Side-chain requirements of a nanobody directed at a DUF4440 protein

The surface covered by the nanobody lay mainly along two helical stretches of a DUF4440 domain-containing protein from Bacillales, and extended to a loop near its C-terminus. All structures and binding effects described here were calculated, and experiments would be needed to confirm them.

Target sequence: MTFHFNEAVNDVEDKQLEEHILLLEKQVMEYDYQKLSSLLAEDFREFGNSGTKYTKQDQLDSVINKNSPKHNNRFSVTEFKVNMLSPDVVLATYKTLRERDLKQSLRSSIWQNNGERWQMTFHQGTPTS

Starting nanobody: QVQLQESGGGLVQAGGSLRLSCATSTHLLPYYDVAWFRQAPGKEREFVAVLTGFSGKTDYANSVKNRFTISRDNAKNTVYLQMNSLKPEDTAVYYCAASTYGASLKNEDYADNWGQGTQVTVSS

Predicted complex (target, then binder):
Amino acid sequence: MTFHFNEAVNDVEDKQLEEHILLLEKQVMEYDYQKLSSLLAEDFREFGNSGTKYTKQDQLDSVINKNSPKHNNRFSVTEFKVNMLSPDVVLATYKTLRERDLKQSLRSSIWQNNGERWQMTFHQGTPTS
Amino acid sequence: QVQLQESGGGLVQAGGSLRLSCATSTHLLPYYDVAWFRQAPGKEREFVAVLTGFSGKTDYANSVKNRFTISRDNAKNTVYLQMNSLKPEDTAVYYCAASTYGASLKNEDYADNWGQGTQVTVSS
Repeated sequence: MTFHFNEAVNDVEDKQLEEHILLLEKQVMEYDYQKLSSLLAEDFREFGNSGTKYTKQDQLDSVINKNSPKHNNRFSVTEFKVNMLSPDVVLATYKTLRERDLKQSLRSSIWQNNGERWQMTFHQGTPTS
Repeated sequence: QVQLQESGGGLVQAGGSLRLSCATSTHLLPYYDVAWFRQAPGKEREFVAVLTGFSGKTDYANSVKNRFTISRDNAKNTVYLQMNSLKPEDTAVYYCAASTYGASLKNEDYADNWGQGTQVTVSS
């Protein structure tokens, strides 16, 4: 008898993990230095909407410098889904709507559990309109 | 935000035992690190014990090791601190604290949520 990976995780645990990862994604969107420092892996990379690459340090520097009006952007998250790629790695996919100007983006993140906590190792945004 | 409420404090004789409870408002307790801290009058708040949600790993301050036990009941969304062989030096307000973002909760700066505290008084 062979279990597929997705079938080995029961629906209750899948929904709880999805709810947890969503909570973590929202905490990353707060752009708080301490939360970013904890939630982003040291090898974190992001491919931004404009094609610019960002590292963990780039994200931390942006919060320190306060050059971005990060608190001016409020996002609605819809279509949030988590797919387990392994017991310790998940793909999160979702849509954001920036409420200021109604711009939409498709987003993906890779989260990895290192035995102590989940950290984001990768994020990509893709503008749709 | 997660709400935390401590209970079970009180007055106890030296050598006695007490169990503190930290009731949480979350059904996601297995994803939280939960820690106990304490603050005696005129002293800095200090770490007591932590339970790591993902691994269930526990750790303790040296001053309470082998006397205190942290545990949880996921069905009741509650974390406990069993305190045995209590000493007058254990007199303090005890706080539970929680973090979802996984930084080492032995450092109170990483706590995302705090309870209001419960007084424990150990008489000699």

Residues were numbered sequentially along each chain, without an antibody scheme. In the starting model, CDR1 lay against target Gln16 to His20, while CDR3 reached Leu23, Gln27, Gln34 to Leu39, and Arg117. Every edit was made in the nanobody, and each candidate was compared with the parent sequence, the best design up to that point.

1. S55D/Y101L/Y110E gave a much lower predicted affinity, and no reliable pose was found. In CDR3, Tyr101 had packed against target Lys35, Ser38 and Leu39, and Tyr110 against Gln34, whereas Ser55 in CDR2 only grazed Gly115. Removing two aromatic rings was a plausible cause, although the edits could not be separated.

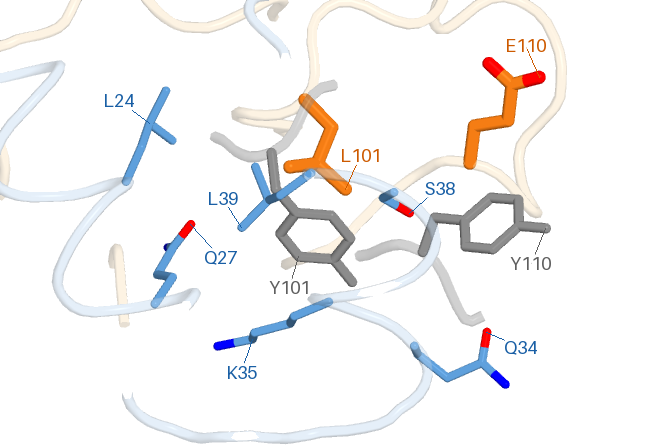
Y101L and Y110E near target Gln34, Lys35, Ser38 and Leu39, with old side chains in gray, new ones in orange and target residues in blue. Throughout, dashed lines are the polar contacts of just the one model drawn; a bond that most other predictions lack is treated as absent in the text.

2. L28Y/G102R/D112H was expected to be a far weaker binder. Leu28 had rested on target Gln16 and Glu19, the Gly102 backbone had hydrogen-bonded to Arg117, and Asp112 had formed a salt bridge with Lys35. The candidate could not be placed with confidence, perhaps because it lost an acid and brought a positive charge toward Arg117.

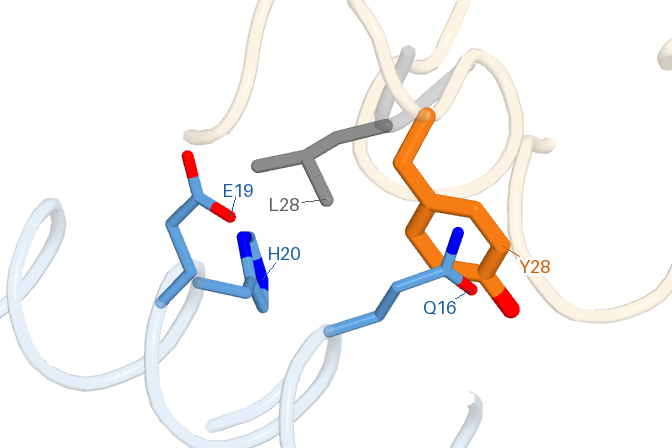
L28Y beside target Gln16, Glu19 and His20, overlaid on the parent pose.

3. With L28K alone, predicted affinity fell sharply. Lysine might in principle have paired with target Glu19, but no dependable pose emerged. This suggested that the helix face at Gln16 and Glu19 was better served by leucine's compact, nonpolar side chain.

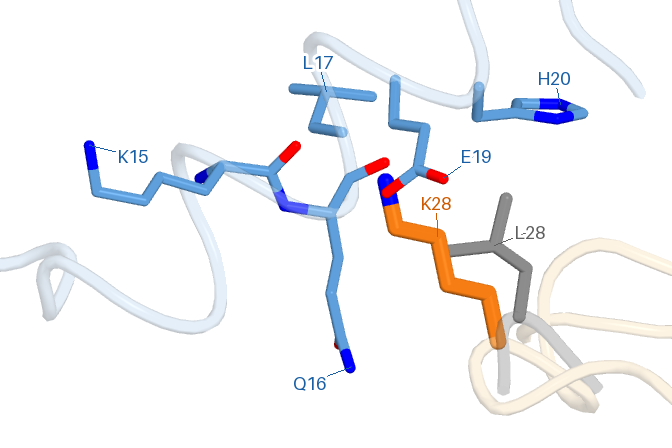
L28K near target Lys15, Gln16 and Glu19, superimposed on the parent pose.

4. A103H lowered predicted affinity. Ala103 in CDR3 had hydrogen-bonded to target Ser38 through its backbone, and the placement of the histidine candidate was uncertain. A ring may have been too bulky where the main chain approached so closely.

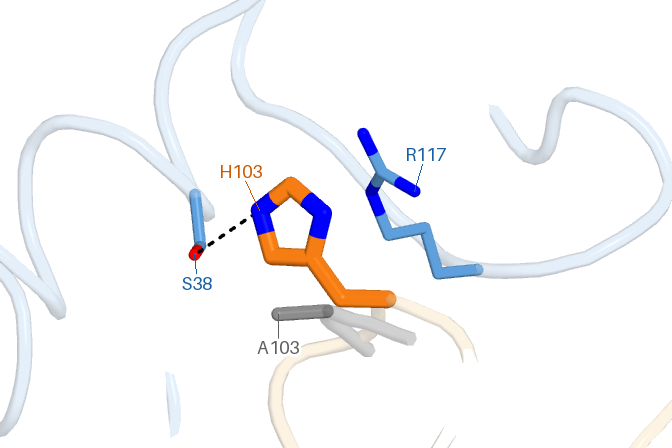
A103H with target Ser38 and Arg117.

5. Y31V produced what was expected to be a much weaker binder. Tyr31 in CDR1 had spanned target Gln16, Leu17 and His20. No convincing pose remained with valine, which was probably too short to cover the same surface.

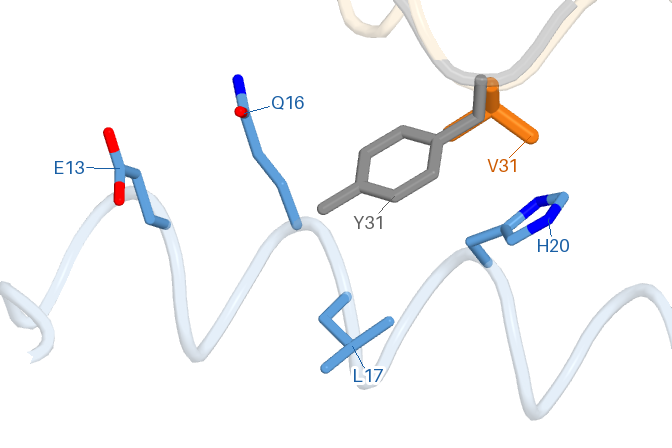
Y31V near target Gln16, Leu17 and His20, laid onto the parent pose.

6. For Y101K, predicted affinity was far lower, and the binding mode was unresolved. Tyrosine had offered a broad face to target Lys35, Ser38 and Leu39. Lysine presumably replaced that packing poorly and added a like charge beside Lys35.

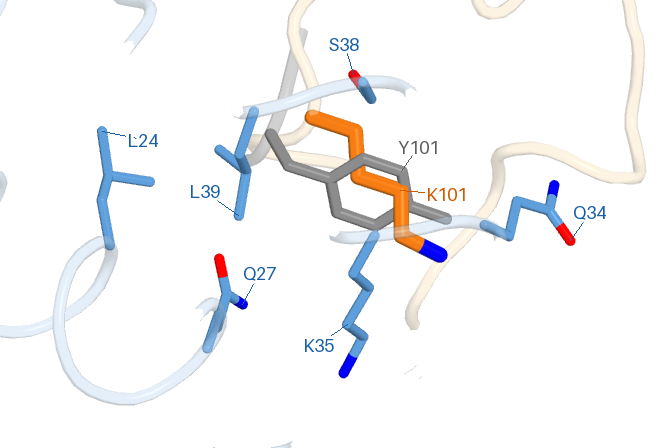
Y101K near target Lys35, Ser38 and Leu39, overlaid on the parent pose.

7. F54N/T100M/G102Q was also expected to bind much more weakly, with no trustworthy pose. Phe54 had only brushed the target, but Thr100 had packed on Leu23 and hydrogen-bonded to Gln27. Losing its hydroxyl, or crowding the Gly102 backbone bond to Arg117, could have been responsible.

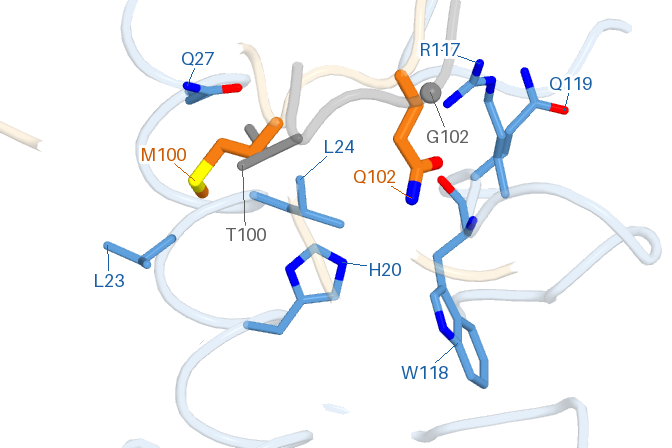
T100M and G102Q near target Leu23, Gln27 and Arg117.

8. F54I raised predicted affinity and became the parent sequence. Phenylalanine in CDR2 had made only glancing contact with target Asn113, Glu116 and Trp118, whereas isoleucine packed against Glu116 and Arg117. The smaller, branched side chain appeared to fit this loop better. Elsewhere, nanobody Asp112 gained a hydrogen bond to Gln27, and Tyr101 lost its backbone bond to Ser38.

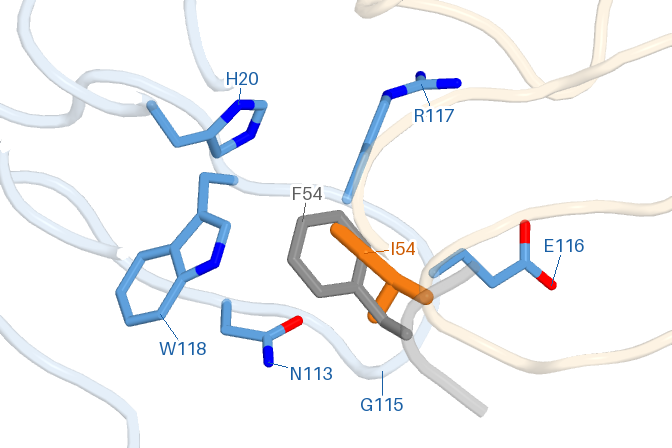
F54I beside target Asn113, Glu116, Arg117 and Trp118.

9. P30Q was expected to be a stronger binder and was carried forward. Pro30 in CDR1 had no persistent contact, but glutamine hydrogen-bonded to target Gln16, a natural pairing of amides that probably contributed to the gain. Nanobody Tyr32 also settled onto His20 and Leu23, while Thr100 left Leu23 and Asp112 lost its bond to Gln27.

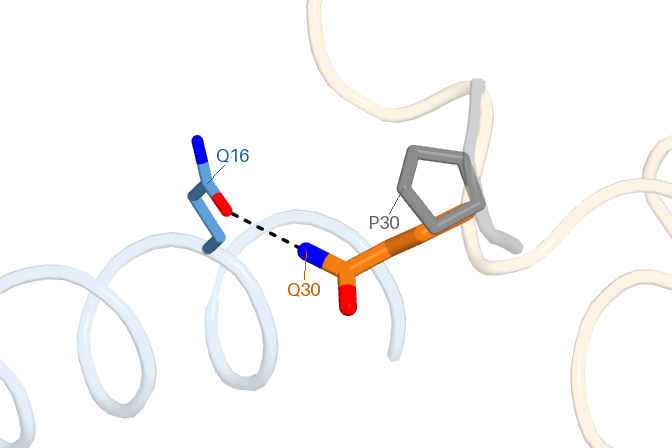
P30Q with target Gln16.

10. L28H/Y31R/S55F reduced predicted affinity greatly and left the pose in doubt. It replaced both Leu28 and Tyr31, which in this parent also hydrogen-bonded to the backbone of target Leu17, and put a ring at the lightly touching position 55. Disrupted CDR1 packing was a likely cause, though no edit was isolated.

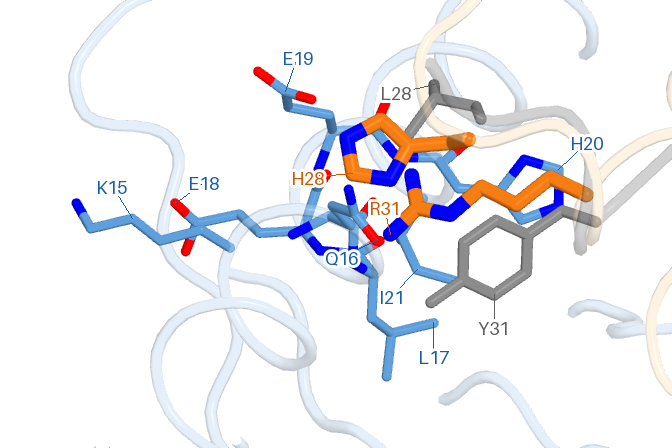
Y31R and L28H near target Gln16, Leu17, Glu19 and His20, superimposed on the parent pose.

11. After Y32S, predicted affinity was much lower. Tyr32 had packed on target His20 and Leu23, where serine made no lasting contact. Nanobody Leu28 shifted from Gln16 and Glu19 to His20, and new packing by Thr100 on Leu23 and Tyr101 on Gln27 did not compensate. The ring may therefore have helped to position CDR1.

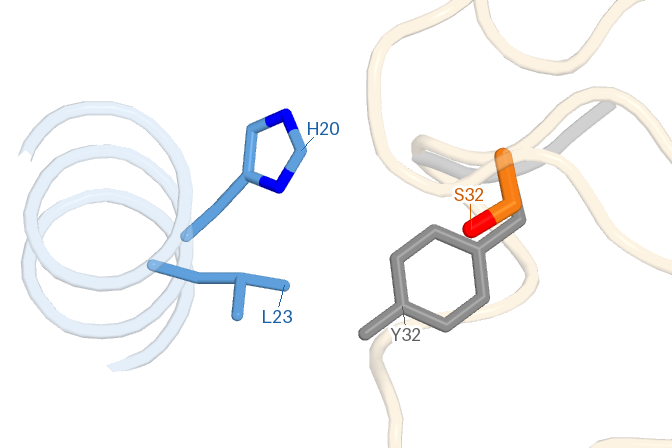
Y32S with target His20 and Leu23.

12. Y31D was expected to be a far weaker binder, and could not be positioned reliably. Aspartate lacked the ring that had covered target Gln16, Leu17 and His20, and a charge was probably unsuited to the nonpolar side chain of Leu17.

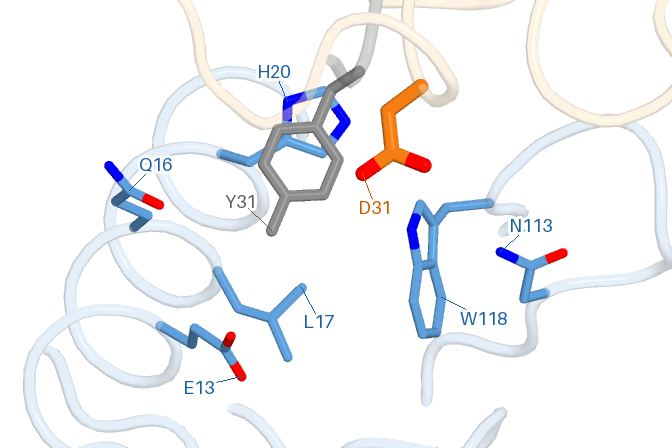
Y31D near target Gln16, Leu17 and His20.

13. The predicted affinity of Y31F/I54L/T100V was lower. Phe31 preserved the ring packing but lost the hydrogen bond to target Leu17. Leu54 extended packing from Glu116 to Arg117 and Trp118, and Val100 exchanged the Gln27 hydrogen bond for contact with Leu23 and Leu24. Nanobody Tyr32 also left the target, while Tyr101 traded packing on Ser38 for a backbone bond. Added nonpolar contact seemingly failed to repay two lost hydroxyls, but individual effects were unknown.

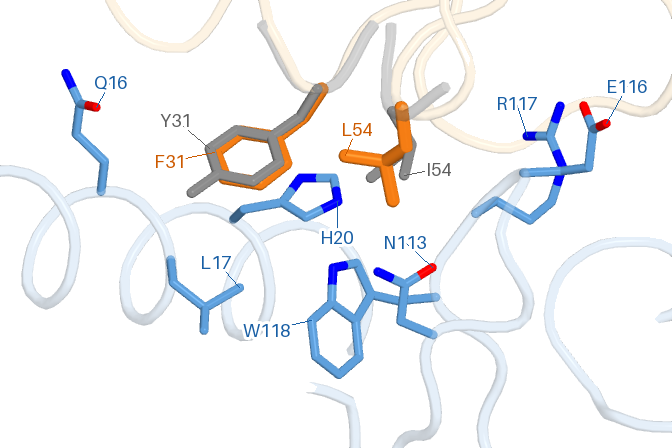
Y31F and I54L near target Leu17, His20, Glu116 and Trp118.

14. S55H was expected to bind far more weakly. Serine had scarcely reached target Gly115 and Glu116, while histidine packed on Gly115 and hydrogen-bonded to its backbone. These added contacts did not explain the loss.

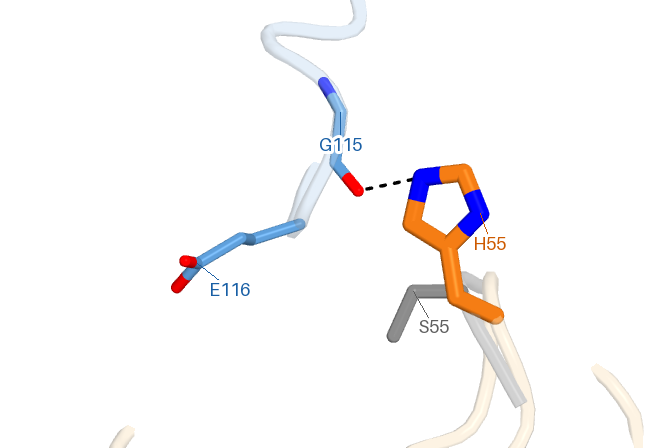
S55H beside target Gly115 and Glu116.

15. S104G left predicted affinity essentially unchanged and was not retained. Both residues at this CDR3 position only skimmed target Arg117. Nanobody Thr100 replaced Tyr32 on His20 and Leu23, and Tyr101 gained Gln34, suggesting that these contacts could be redistributed at little cost.

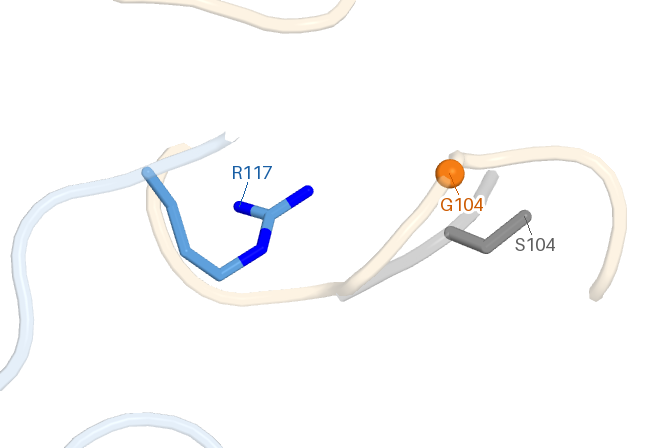
S104G with target Arg117.

16. With D109N/Y110W/A111Y, predicted affinity was higher, and all three CDR3 edits entered the parent sequence. Asn109 kept the backbone hydrogen bond to target Gln34, Trp110 packed on Gln34 as tyrosine had, and position 111 still made no stable contact. Nanobody Asp112 regained its salt bridge with Lys35, Tyr101 exchanged packing on Ser38 for a backbone bond, and Thr100 met His20 as Tyr32 withdrew from the target. The larger indole may have helped, but no single edit could be credited.

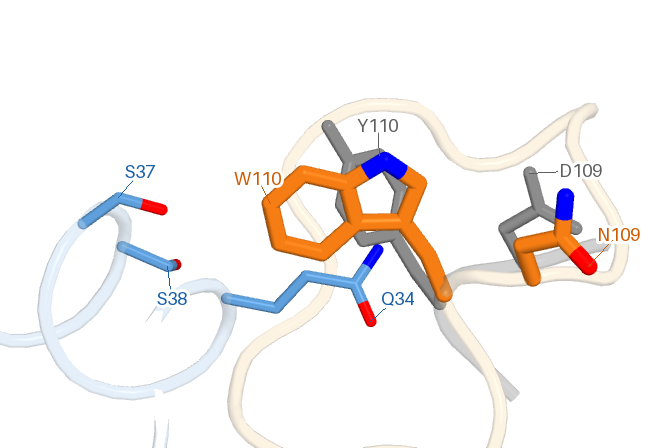
Y110W and D109N near target Gln34, Ser37 and Ser38.

17. Y31V, made in this new parent, was again expected to be a much weaker binder. Valine retained target His20 but lost Gln16 and Leu17. The hydrogen bonds from nanobody Gln30 to Gln16 and Ser55 to Glu116 also disappeared, as did Thr100 packing on His20, implying that the ring supported its neighbours.

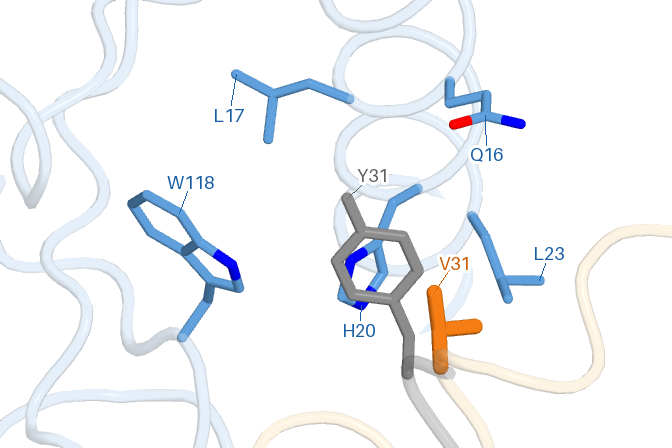
Y31V near target Gln16, Leu17 and His20.

The best design was candidate 16, carrying P30Q/F54I/D109N/Y110W/A111Y. Its interface was modelled with confidence, and its predicted affinity was far higher than that of the starting nanobody.

Final sequence: QVQLQESGGGLVQAGGSLRLSCATSTHLLQYYDVAWFRQAPGKEREFVAVLTGISGKTDYANSVKNRFTISRDNAKNTVYLQMNSLKPEDTAVYYCAASTYGASLKNENWYDNWGQGTQVTVSS

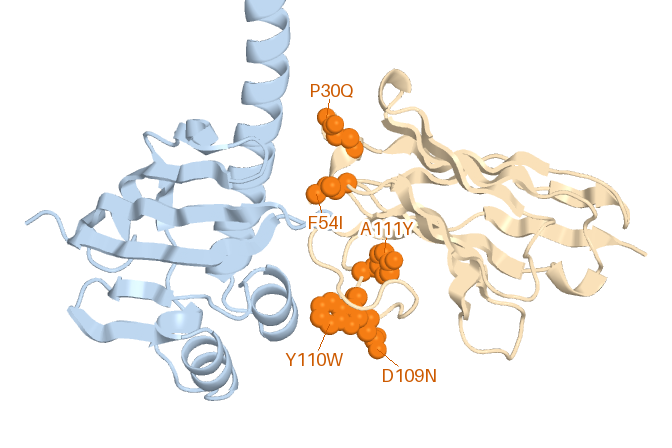
The final complex, with the target in pale blue, the nanobody in pale orange and side chains differing from the start as orange spheres.

Along the target helix from Gln16 to His20, the predictions favored nonpolar Leu28 and aromatic Tyr31, flanked by hydrogen bonds from His27 to Glu19 and Gln30 to Gln16. Tyr32 was worth keeping even without direct contact in the final model. In CDR3, they favored the Thr100 hydroxyl at target Gln27, aromatic residues at 101 and 110 over Gln34 to Leu39, and acidic Asp112 opposite Lys35. At the target loop, the preferred model had branched Ile54 against Glu116 and Arg117, with small, polar Ser55 and basic Lys57 bonding to Glu116. The predictions argued against shortening the side chains at 31 and 32, placing charge at 28, 31 or 101, and adding bulk at 55, 103 or, less certainly, 102.